Substitutions in a minibinder against a DUF2294 family protein

The target is a DUF2294 family protein from Actinomycetota.

Target sequence: MPDRHHSSQQSIASEIAALYKSHYGRGPTSVAVHVVPGAVVCILEDVNSPTQASLLRYGAVDVADATHQRLQIGMADEMRSIVERAVGRPVRVYVPGFNAEDGATTDTFLLDPEEFPA

Starting binder sequence: MSEEAIRQLERLGALLIEPTLIIARYFAEKAERENASPEKKRRYAKFVRQIGQKFAKVLEADIARKAAQ

A model of the two together, with the target as the first chain:
Amino acid sequence: MPDRHHSSQQSIASEIAALYKSHYGRGPTSVAVHVVPGAVVCILEDVNSPTQASLLRYGAVDVADATHQRLQIGMADEMRSIVERAVGRPVRVYVPGFNAEDGATTDTFLLDPEEFPA
Amino acid sequence: MSEEAIRQLERLGALLIEPTLIIARYFAEKAERENASPEKKRRYAKFVRQIGQKFAKVLEADIARKAAQ
Repeated sequence: MPDRHHSSQQSIASEIAALYKSHYGRGPTSVAVHVVPGAVVCILEDVNSPTQASLLRYGAVDVADATHQRLQIGMADEMRSIVERAVGRPVRVYVPGFNAEDGATTDTFLLDPEEFPA
Repeated sequence: MSEEAIRQLERLGALLIEPTLIIARYFAEKAERENASPEKKRRYAKFVRQIGQKFAKVLEADIARKAAQ
């Protein structure tokens, strides 16, 4: 059974969740990973740290957003390595996304195009 | 500009559509699961739109960087 794709999704989800947990003290409640020919799309739920949750409670949405974005930038090289190892292809660009109010994170890795079939 | 560069741009453009649809579908399904209020649906739509704009911006920057090499 050729489950390389499924195995890649599981390893990406597990390792990215662990990376977020190491910086936030808590892991996301959900990680959805989609591996398609041109990209790896990761969508994480409930990634707000207790500190970010407190900032949101006190109306400091901009600070919660900025803090998360800085951590995404800081983790970018590690996340690229996780994805590259799992799919065996280089990551061309990384595109972060974050919405503090809904606690939703997207980490999208656009891959170099493979040689197209003849 | 070379034929190969044009094809690469087209391929990159097409590849960005699929990631955007994946994210849009995810939040559409999430809104339905949660019986999300109209305000929350608008926030999800705004977020998806912002991500799509980021994809376009990153592609443009990557094309410019590659052309400078």

All structures here are computed models, and the binding outcomes are predictions drawn from them, not measurements.

If the binder carries I63V, is its binding predicted to get stronger? No, it stays about the same. Position 63, in the binder's second helix, makes no steady target contact as isoleucine or as the smaller valine. Neighboring Asp62 loses its packing against target Arg92 and Val93 at no evident cost. The starting design remains the baseline, the best design so far, on which the next variant is built.

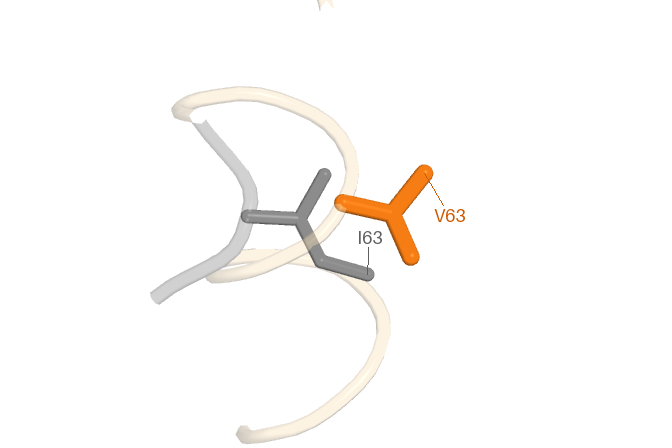
Close-up of I63V, with the old side chain gray and the new one orange; target residues, blue in close-ups, are too distant to appear. Dashes in these pictures mark polar contacts in a single prediction; a bond that most other predictions lack is treated as absent in the text.

Is the R7H variant predicted to bind less well than the baseline? No, comparable binding is expected. Neither arginine nor histidine engages the target from this spot early in the first helix, and the substitution is not kept.

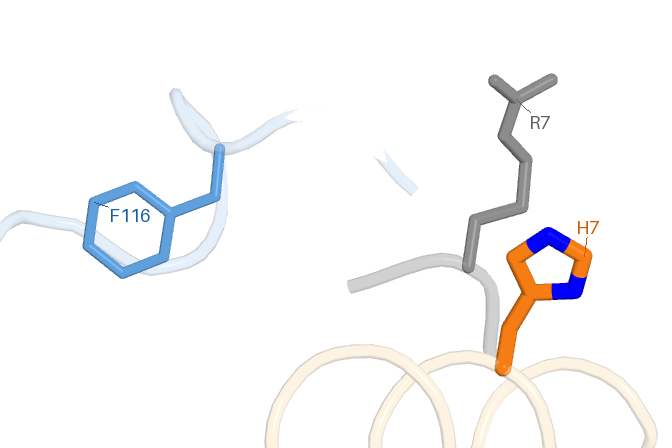
R7H, shown with target Phe116.

So if I introduce F27S, does predicted binding go down? Yes, it drops. Phe27, in the binder's first helix, rests against target Ile43 and Ala104, while small, polar serine reaches neither. Uncovering this hydrophobic patch probably costs more than a new salt bridge from binder Arg33 to target Glu45 returns. Phe27 stays.

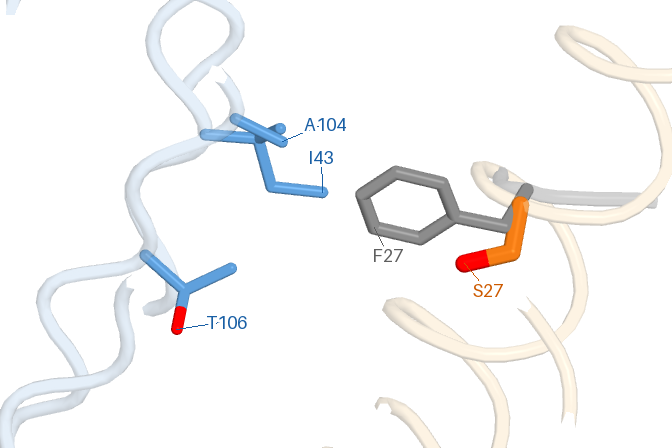
F27S, shown with target Ile43, Ala104 and Thr106.

True or false: E18K+Y26M strengthens predicted binding. False; it gets weaker. In the first helix, lysine gives up Glu18's contact with target Val36. Binder Tyr26 lies against target Ala32, Ile43 and Glu45 and hydrogen-bonds to that glutamate, whereas methionine keeps only Ile43. Losing the broad ring is a plausible cause, though the two substitutions cannot be separated. Neither is kept.

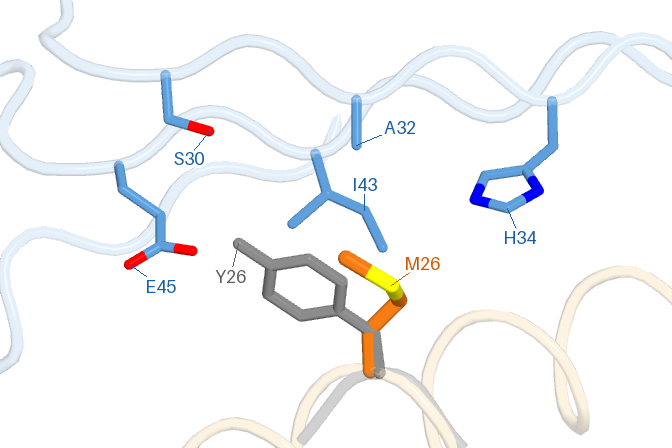
Y26M, shown with target Ala32, Ile43, Glu45 and their neighbors.

If the binder carries L12E+K54L+V58I, does modeled binding get stronger? No, it stays about the same. Binder position 12 has no steady contact before or after. In the second helix, Leu54 trades lysine's hydrogen bond to the backbone of target Pro96 for nonpolar contact there and still touches Val95. Binder Ile58 meets target Val93 and Val95 just as valine does. Much the same surface is covered, and the baseline stands.

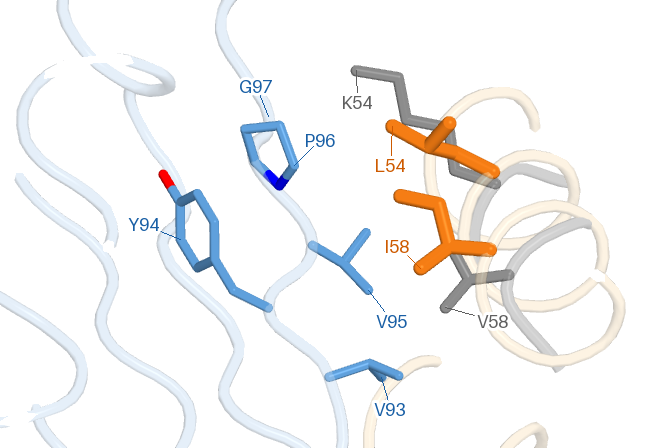
K54L+V58I, shown with target residues Val93 through Gly97.

Is the I23M+D62Q variant expected to bind less well than the baseline? No, similar binding is predicted. Methionine in the first helix preserves Ile23's contacts with target Val41 and Thr106. Glutamine replaces binder Asp62's salt bridge to target Arg92 with a hydrogen bond and loses touch with Val93. The even result suggests that this charge pair is dispensable. The variant is set aside.

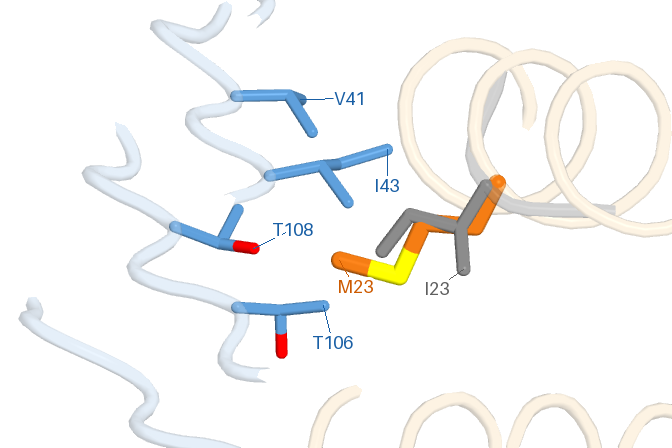
I23M, shown with target Val41, Ile43, Thr106 and Thr108.

So if I introduce F27L, does predicted binding go down? No, it holds steady. Like serine, leucine loses the ring's contacts with target Ile43 and Ala104, so that loss alone cannot explain the serine result. Here binder Ile23 picks up target Ile43, and leucine may retain enough hydrophobic bulk to keep the area sheltered. The baseline keeps Phe27.

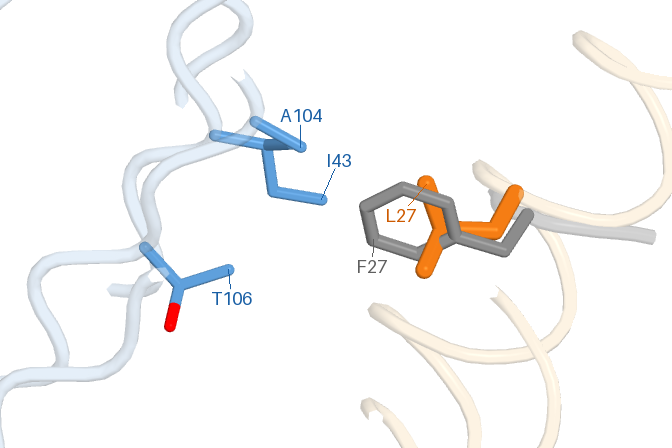
F27L, shown with target Ile43, Ala104 and Thr106.

True or false: I23L+F55Y strengthens predicted binding. True, it improves. Binder Leu23 still touches target Val41 but shifts from Thr106 to the more hydrophobic Ile43. In the second helix, Tyr55 keeps phenylalanine's contacts with target Val95 and Thr108 and adds a hydrogen bond to the threonine. Either change could be responsible, since each suits the chemistry it faces. Both enter the new baseline.

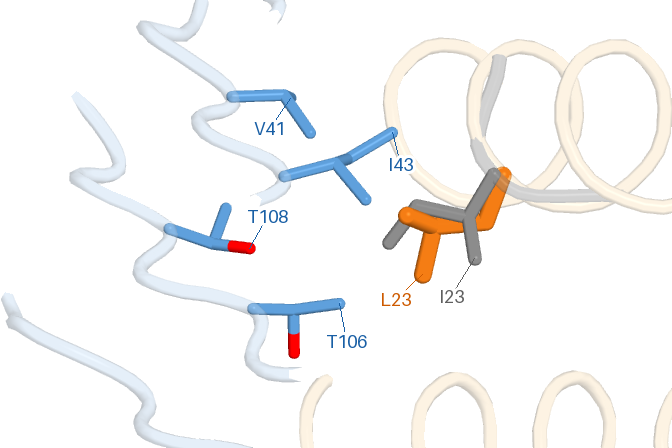
I23L, shown with target Val41, Ile43, Thr106 and Thr108.

If the binder carries P19L+E29K+K66M, is binding expected to get stronger? Yes, it is. Pro19 in the first helix touches target Ala39, while leucine lightly grazes a wider patch of Ala39, Val41, Thr108 and Leu110 and is generally better suited to a helix. Met66, late in the second helix, makes no steady contact but removes a positive charge beside target Arg92. Binder position 29 stays off the interface. Wider coverage and reduced repulsion are both possible explanations, and all three substitutions carry forward.

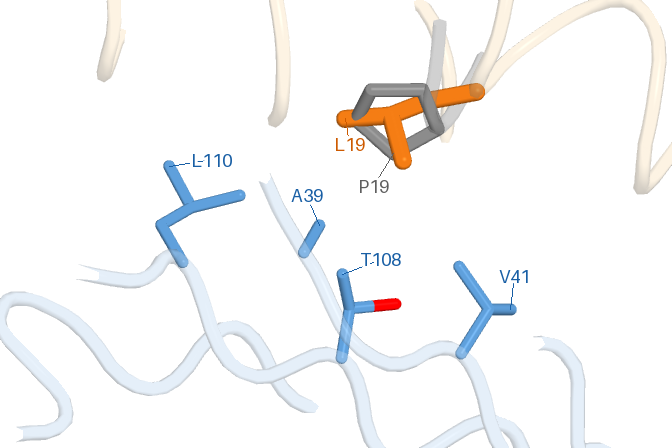
P19L, shown with target Ala39, Val41, Thr108 and Leu110.

Is the Y26F+F47Y+M66A variant predicted to bind less well than this baseline? No, comparable binding is expected. Binder Phe26 keeps tyrosine's packing but loses the hydrogen bond to target Glu45. In the second helix, Tyr47 stays on target Gly97, Phe98, Asn99 and Thr106, loses Ala104, and gains hydrogen bonds to Thr106 and to the backbone of Gly97, Phe98 and Thr106. Binder position 66 remains out of contact. The hydroxyls may matter little, or the gain and loss may cancel. The baseline is unchanged.

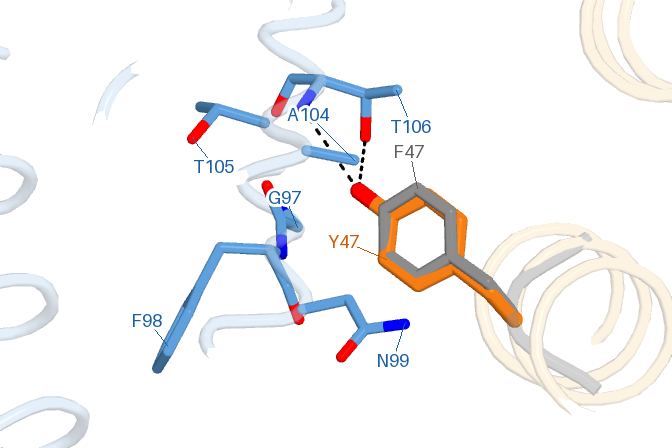
F47Y, shown with target Gly97 through Asn99 and Ala104 through Thr106.

So if I introduce K46E, does computed binding go down? No, it holds steady. Although it adjoins binder Phe47, position 46 has no lasting contact with the target with either charge. Lys46 stays.

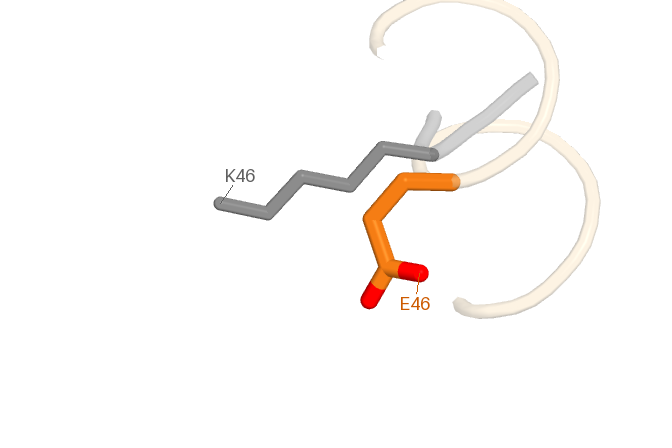
K46E, with no target residue near enough to draw.

True or false: I22A+K30R strengthens predicted binding. False; it weakens. Ile22 in the first helix spans target His34 and Val41, but alanine reaches only His34. Binder Arg30 still touches target Glu45, yet exchanges lysine's salt bridge for a hydrogen bond to the backbone of target Asp102. Lost hydrophobic bulk, the lost charge pair or both may be to blame. Neither substitution is kept.

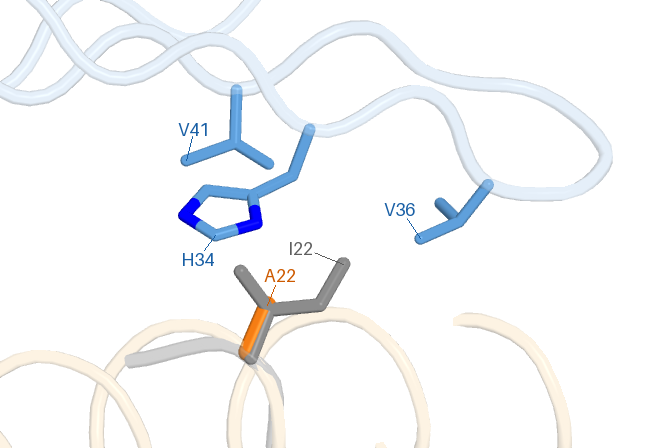
I22A, shown with target His34, Val36 and Val41.

If the binder carries E4F+L19F+L23W, does predicted binding get stronger? No, it weakens greatly. Binder position 4 makes no steady contact, and Phe19 sits more firmly on the patch that leucine grazes. Trp23 touches target Ile43 as leucine does, but binder Phe27 loses that residue and binder Leu15 loses target Gly38. The large rings may crowd the first helix out of its fit, though no single substitution can be blamed. The baseline stands.

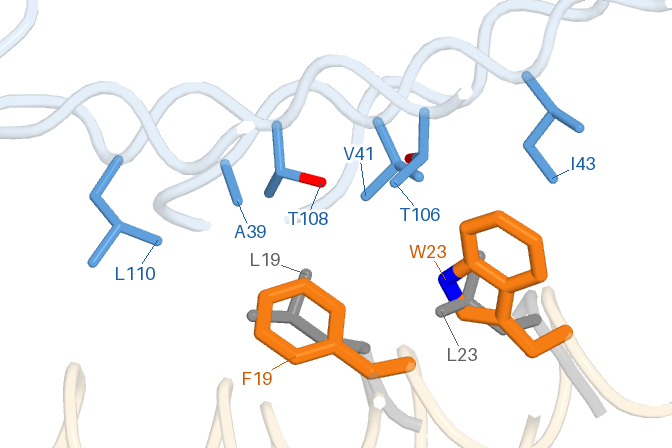
L19F+L23W, shown with target Ala39, Val41, Ile43, Thr106, Thr108 and Leu110.

Is the Q69M variant expected to bind less well than the baseline? No, better binding is predicted. The binder's last residue lies in a loop with no steady target contact in either form, so its own contacts do not explain the gain. Elsewhere, binder Leu15 and Leu19 settle against target Ala39 and binder Leu16 against target Leu110, while binder Ile22 and Val58 lose target Val41 and Leu110, respectively. The effect may be indirect. Met69 joins the baseline.

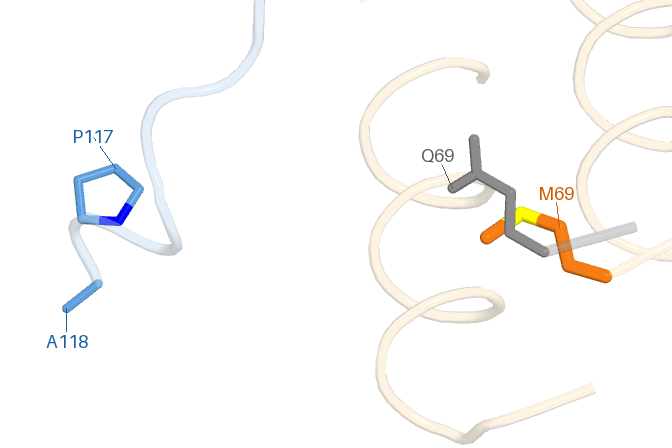
Q69M, shown with target Pro117 and Ala118.

So if I introduce A5S+R49G, does predicted binding go down? No, it is essentially unchanged. Neither position 5 in the first helix nor position 49 in the second engages the target, before or after. Even glycine, which tends to loosen helices, seems tolerated here, but the pair is not kept.

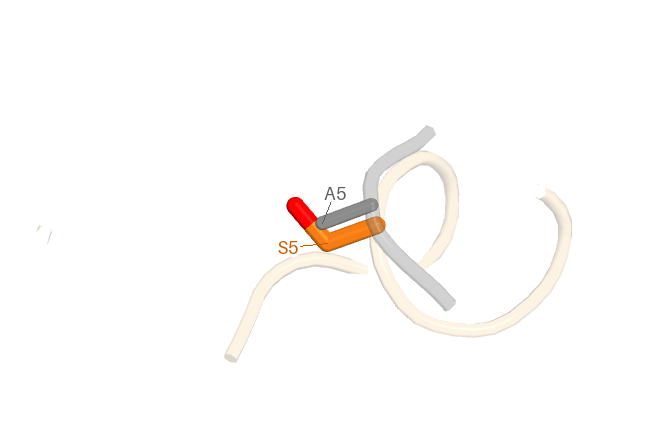
A5S, with no target residue near enough to draw.

True or false: E3P+I63V strengthens modeled binding. False; it gets weaker. Neither binder position has a steady contact in either form. However, binder Leu15, Leu16 and Leu19 lose target Ala39, Leu110 and Val41, respectively, while binder Ile22 regains Val41. This hints at a shift in how the first helix sits. The baseline stands.

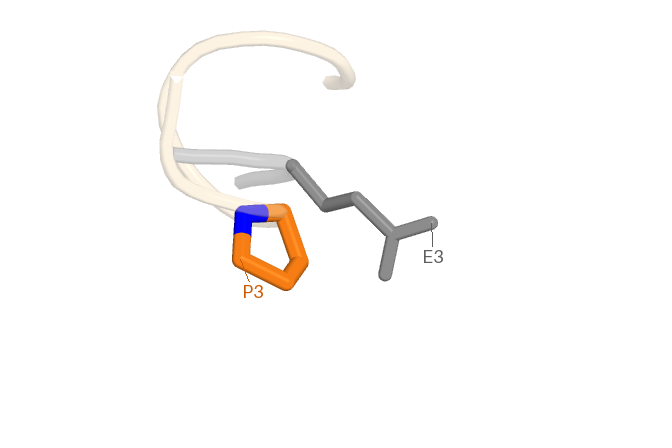
E3P, with the old binder overlaid on the new pose and no target residue near enough to draw.

If the binder carries L19F+F27V+F47S, is binding predicted to get stronger? No, it becomes far weaker. Binder Phe19 extends leucine's coverage of target Ala39 and Val41 to Thr108 and Leu110. But binder Val27 loses target Ile43 and Ala104, and binder Ser47 gives up all of Phe47's contacts around target Gly97. Removing both rings probably outweighs any gain, although Phe19 could itself be unfavorable. The variant is discarded.

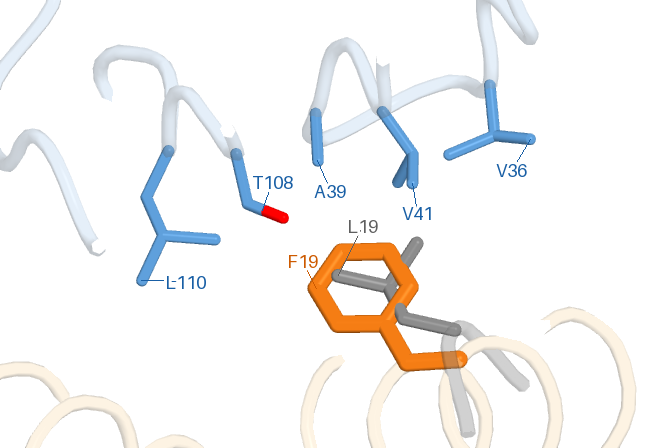
L19F, shown with target Val36, Ala39, Val41, Thr108 and Leu110.

Is the E4R+R43I+F47A variant expected to bind less well than the baseline? Yes, much weaker binding is predicted. Binder position 4 again lies off the interface. In the binder's second helix, Ile43 keeps arginine's contact with target Glu101 but cannot form its salt bridge to Asp102. Binder Ala47 reaches only target Asn99, leaving Gly97, Phe98, Ala104 and Thr106. Both variants lacking a ring at 47 fare very poorly, which suggests that it is an anchor, though neither isolates it. Nothing is carried forward.

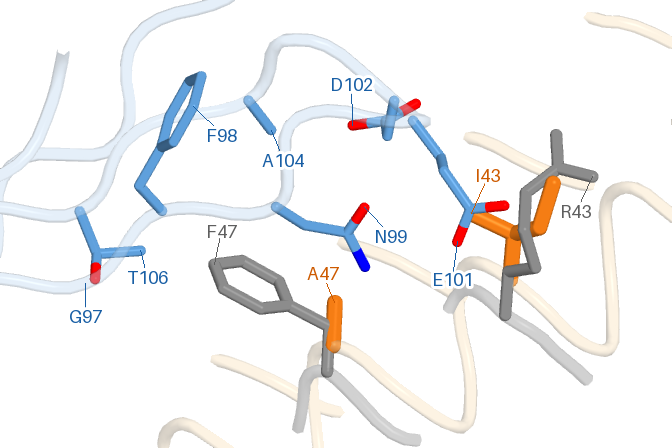
R43I+F47A, shown with target Gly97 through Asn99, Glu101, Asp102, Ala104 and Thr106.

So if I introduce I63V alone into the present baseline, does predicted binding go down? Yes, it drops, although the same substitution is neutral in the starting design. Position 63 still has no steady contact, so direct contacts offer no explanation. Binder Leu15, Leu16 and Leu19 lose the same partners as with E3P+I63V, suggesting that valine suffices for that setback too. Perhaps Ile63 supports the first helix's placement from within the binder. The baseline keeps the isoleucine.

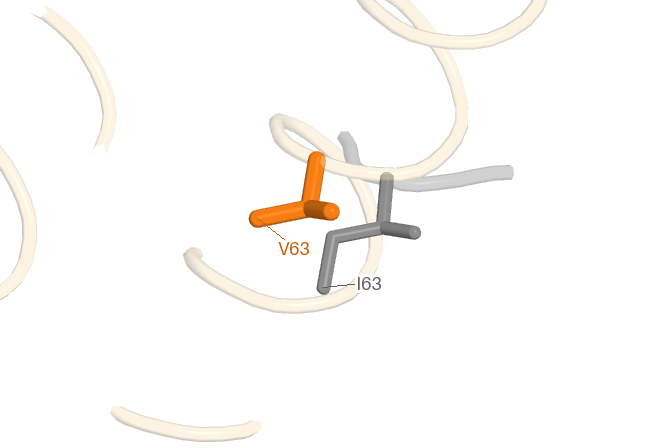
I63V, with no target residue near enough to draw.

The best design overall carries P19L+I23L+E29K+F55Y+K66M+Q69M. It is predicted to bind far better than the starting design, and its interface is modeled with confidence.

Final binder sequence: MSEEAIRQLERLGALLIELTLILARYFAKKAERENASPEKKRRYAKFVRQIGQKYAKVLEADIARMAAM

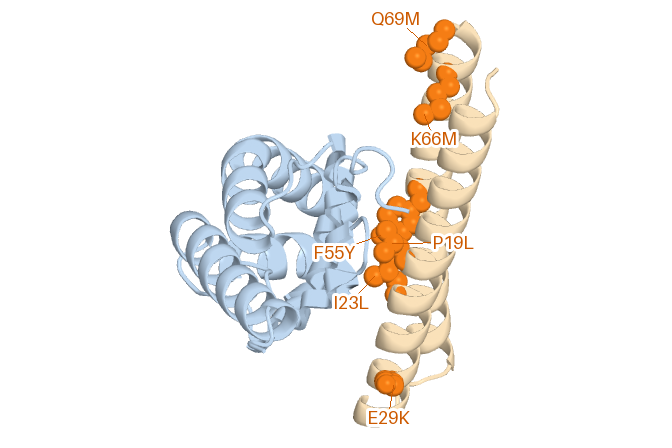
The whole final complex, with the target pale blue, the binder pale orange and the side chains that differ from the start as orange spheres.

What does this target want from a binder? The predictions favor two helices laying hydrophobic side chains across its strands. On the first helix, they favor leucines at 15, 16 and 19 around target Ala39, Val41 and Leu110, isoleucine at 22 by target His34, and a medium-sized residue such as leucine at 23 against target Ile43. Binder position 26 appears to need an aromatic ring, and 27 a sizable hydrophobic residue, either phenylalanine or leucine.

On the second helix, the predictions favor an aromatic ring at 47 over target Gly97 to Asn99, tyrosine at 55 hydrogen-bonded to target Thr108, and valine or isoleucine at 58 by target Val93. At the edges, the favored design pairs binder Lys30 and Arg33 with target Glu45 and binder Arg43 with target Asp102, and leaves position 66 uncharged.

The predictions argue against small side chains at binder positions 22, 27 and 47 and against large rings at 19 and 23 together, though most of this evidence comes from combined substitutions. They also favor keeping binder Ile63 and Met69, even though neither steadily touches the target.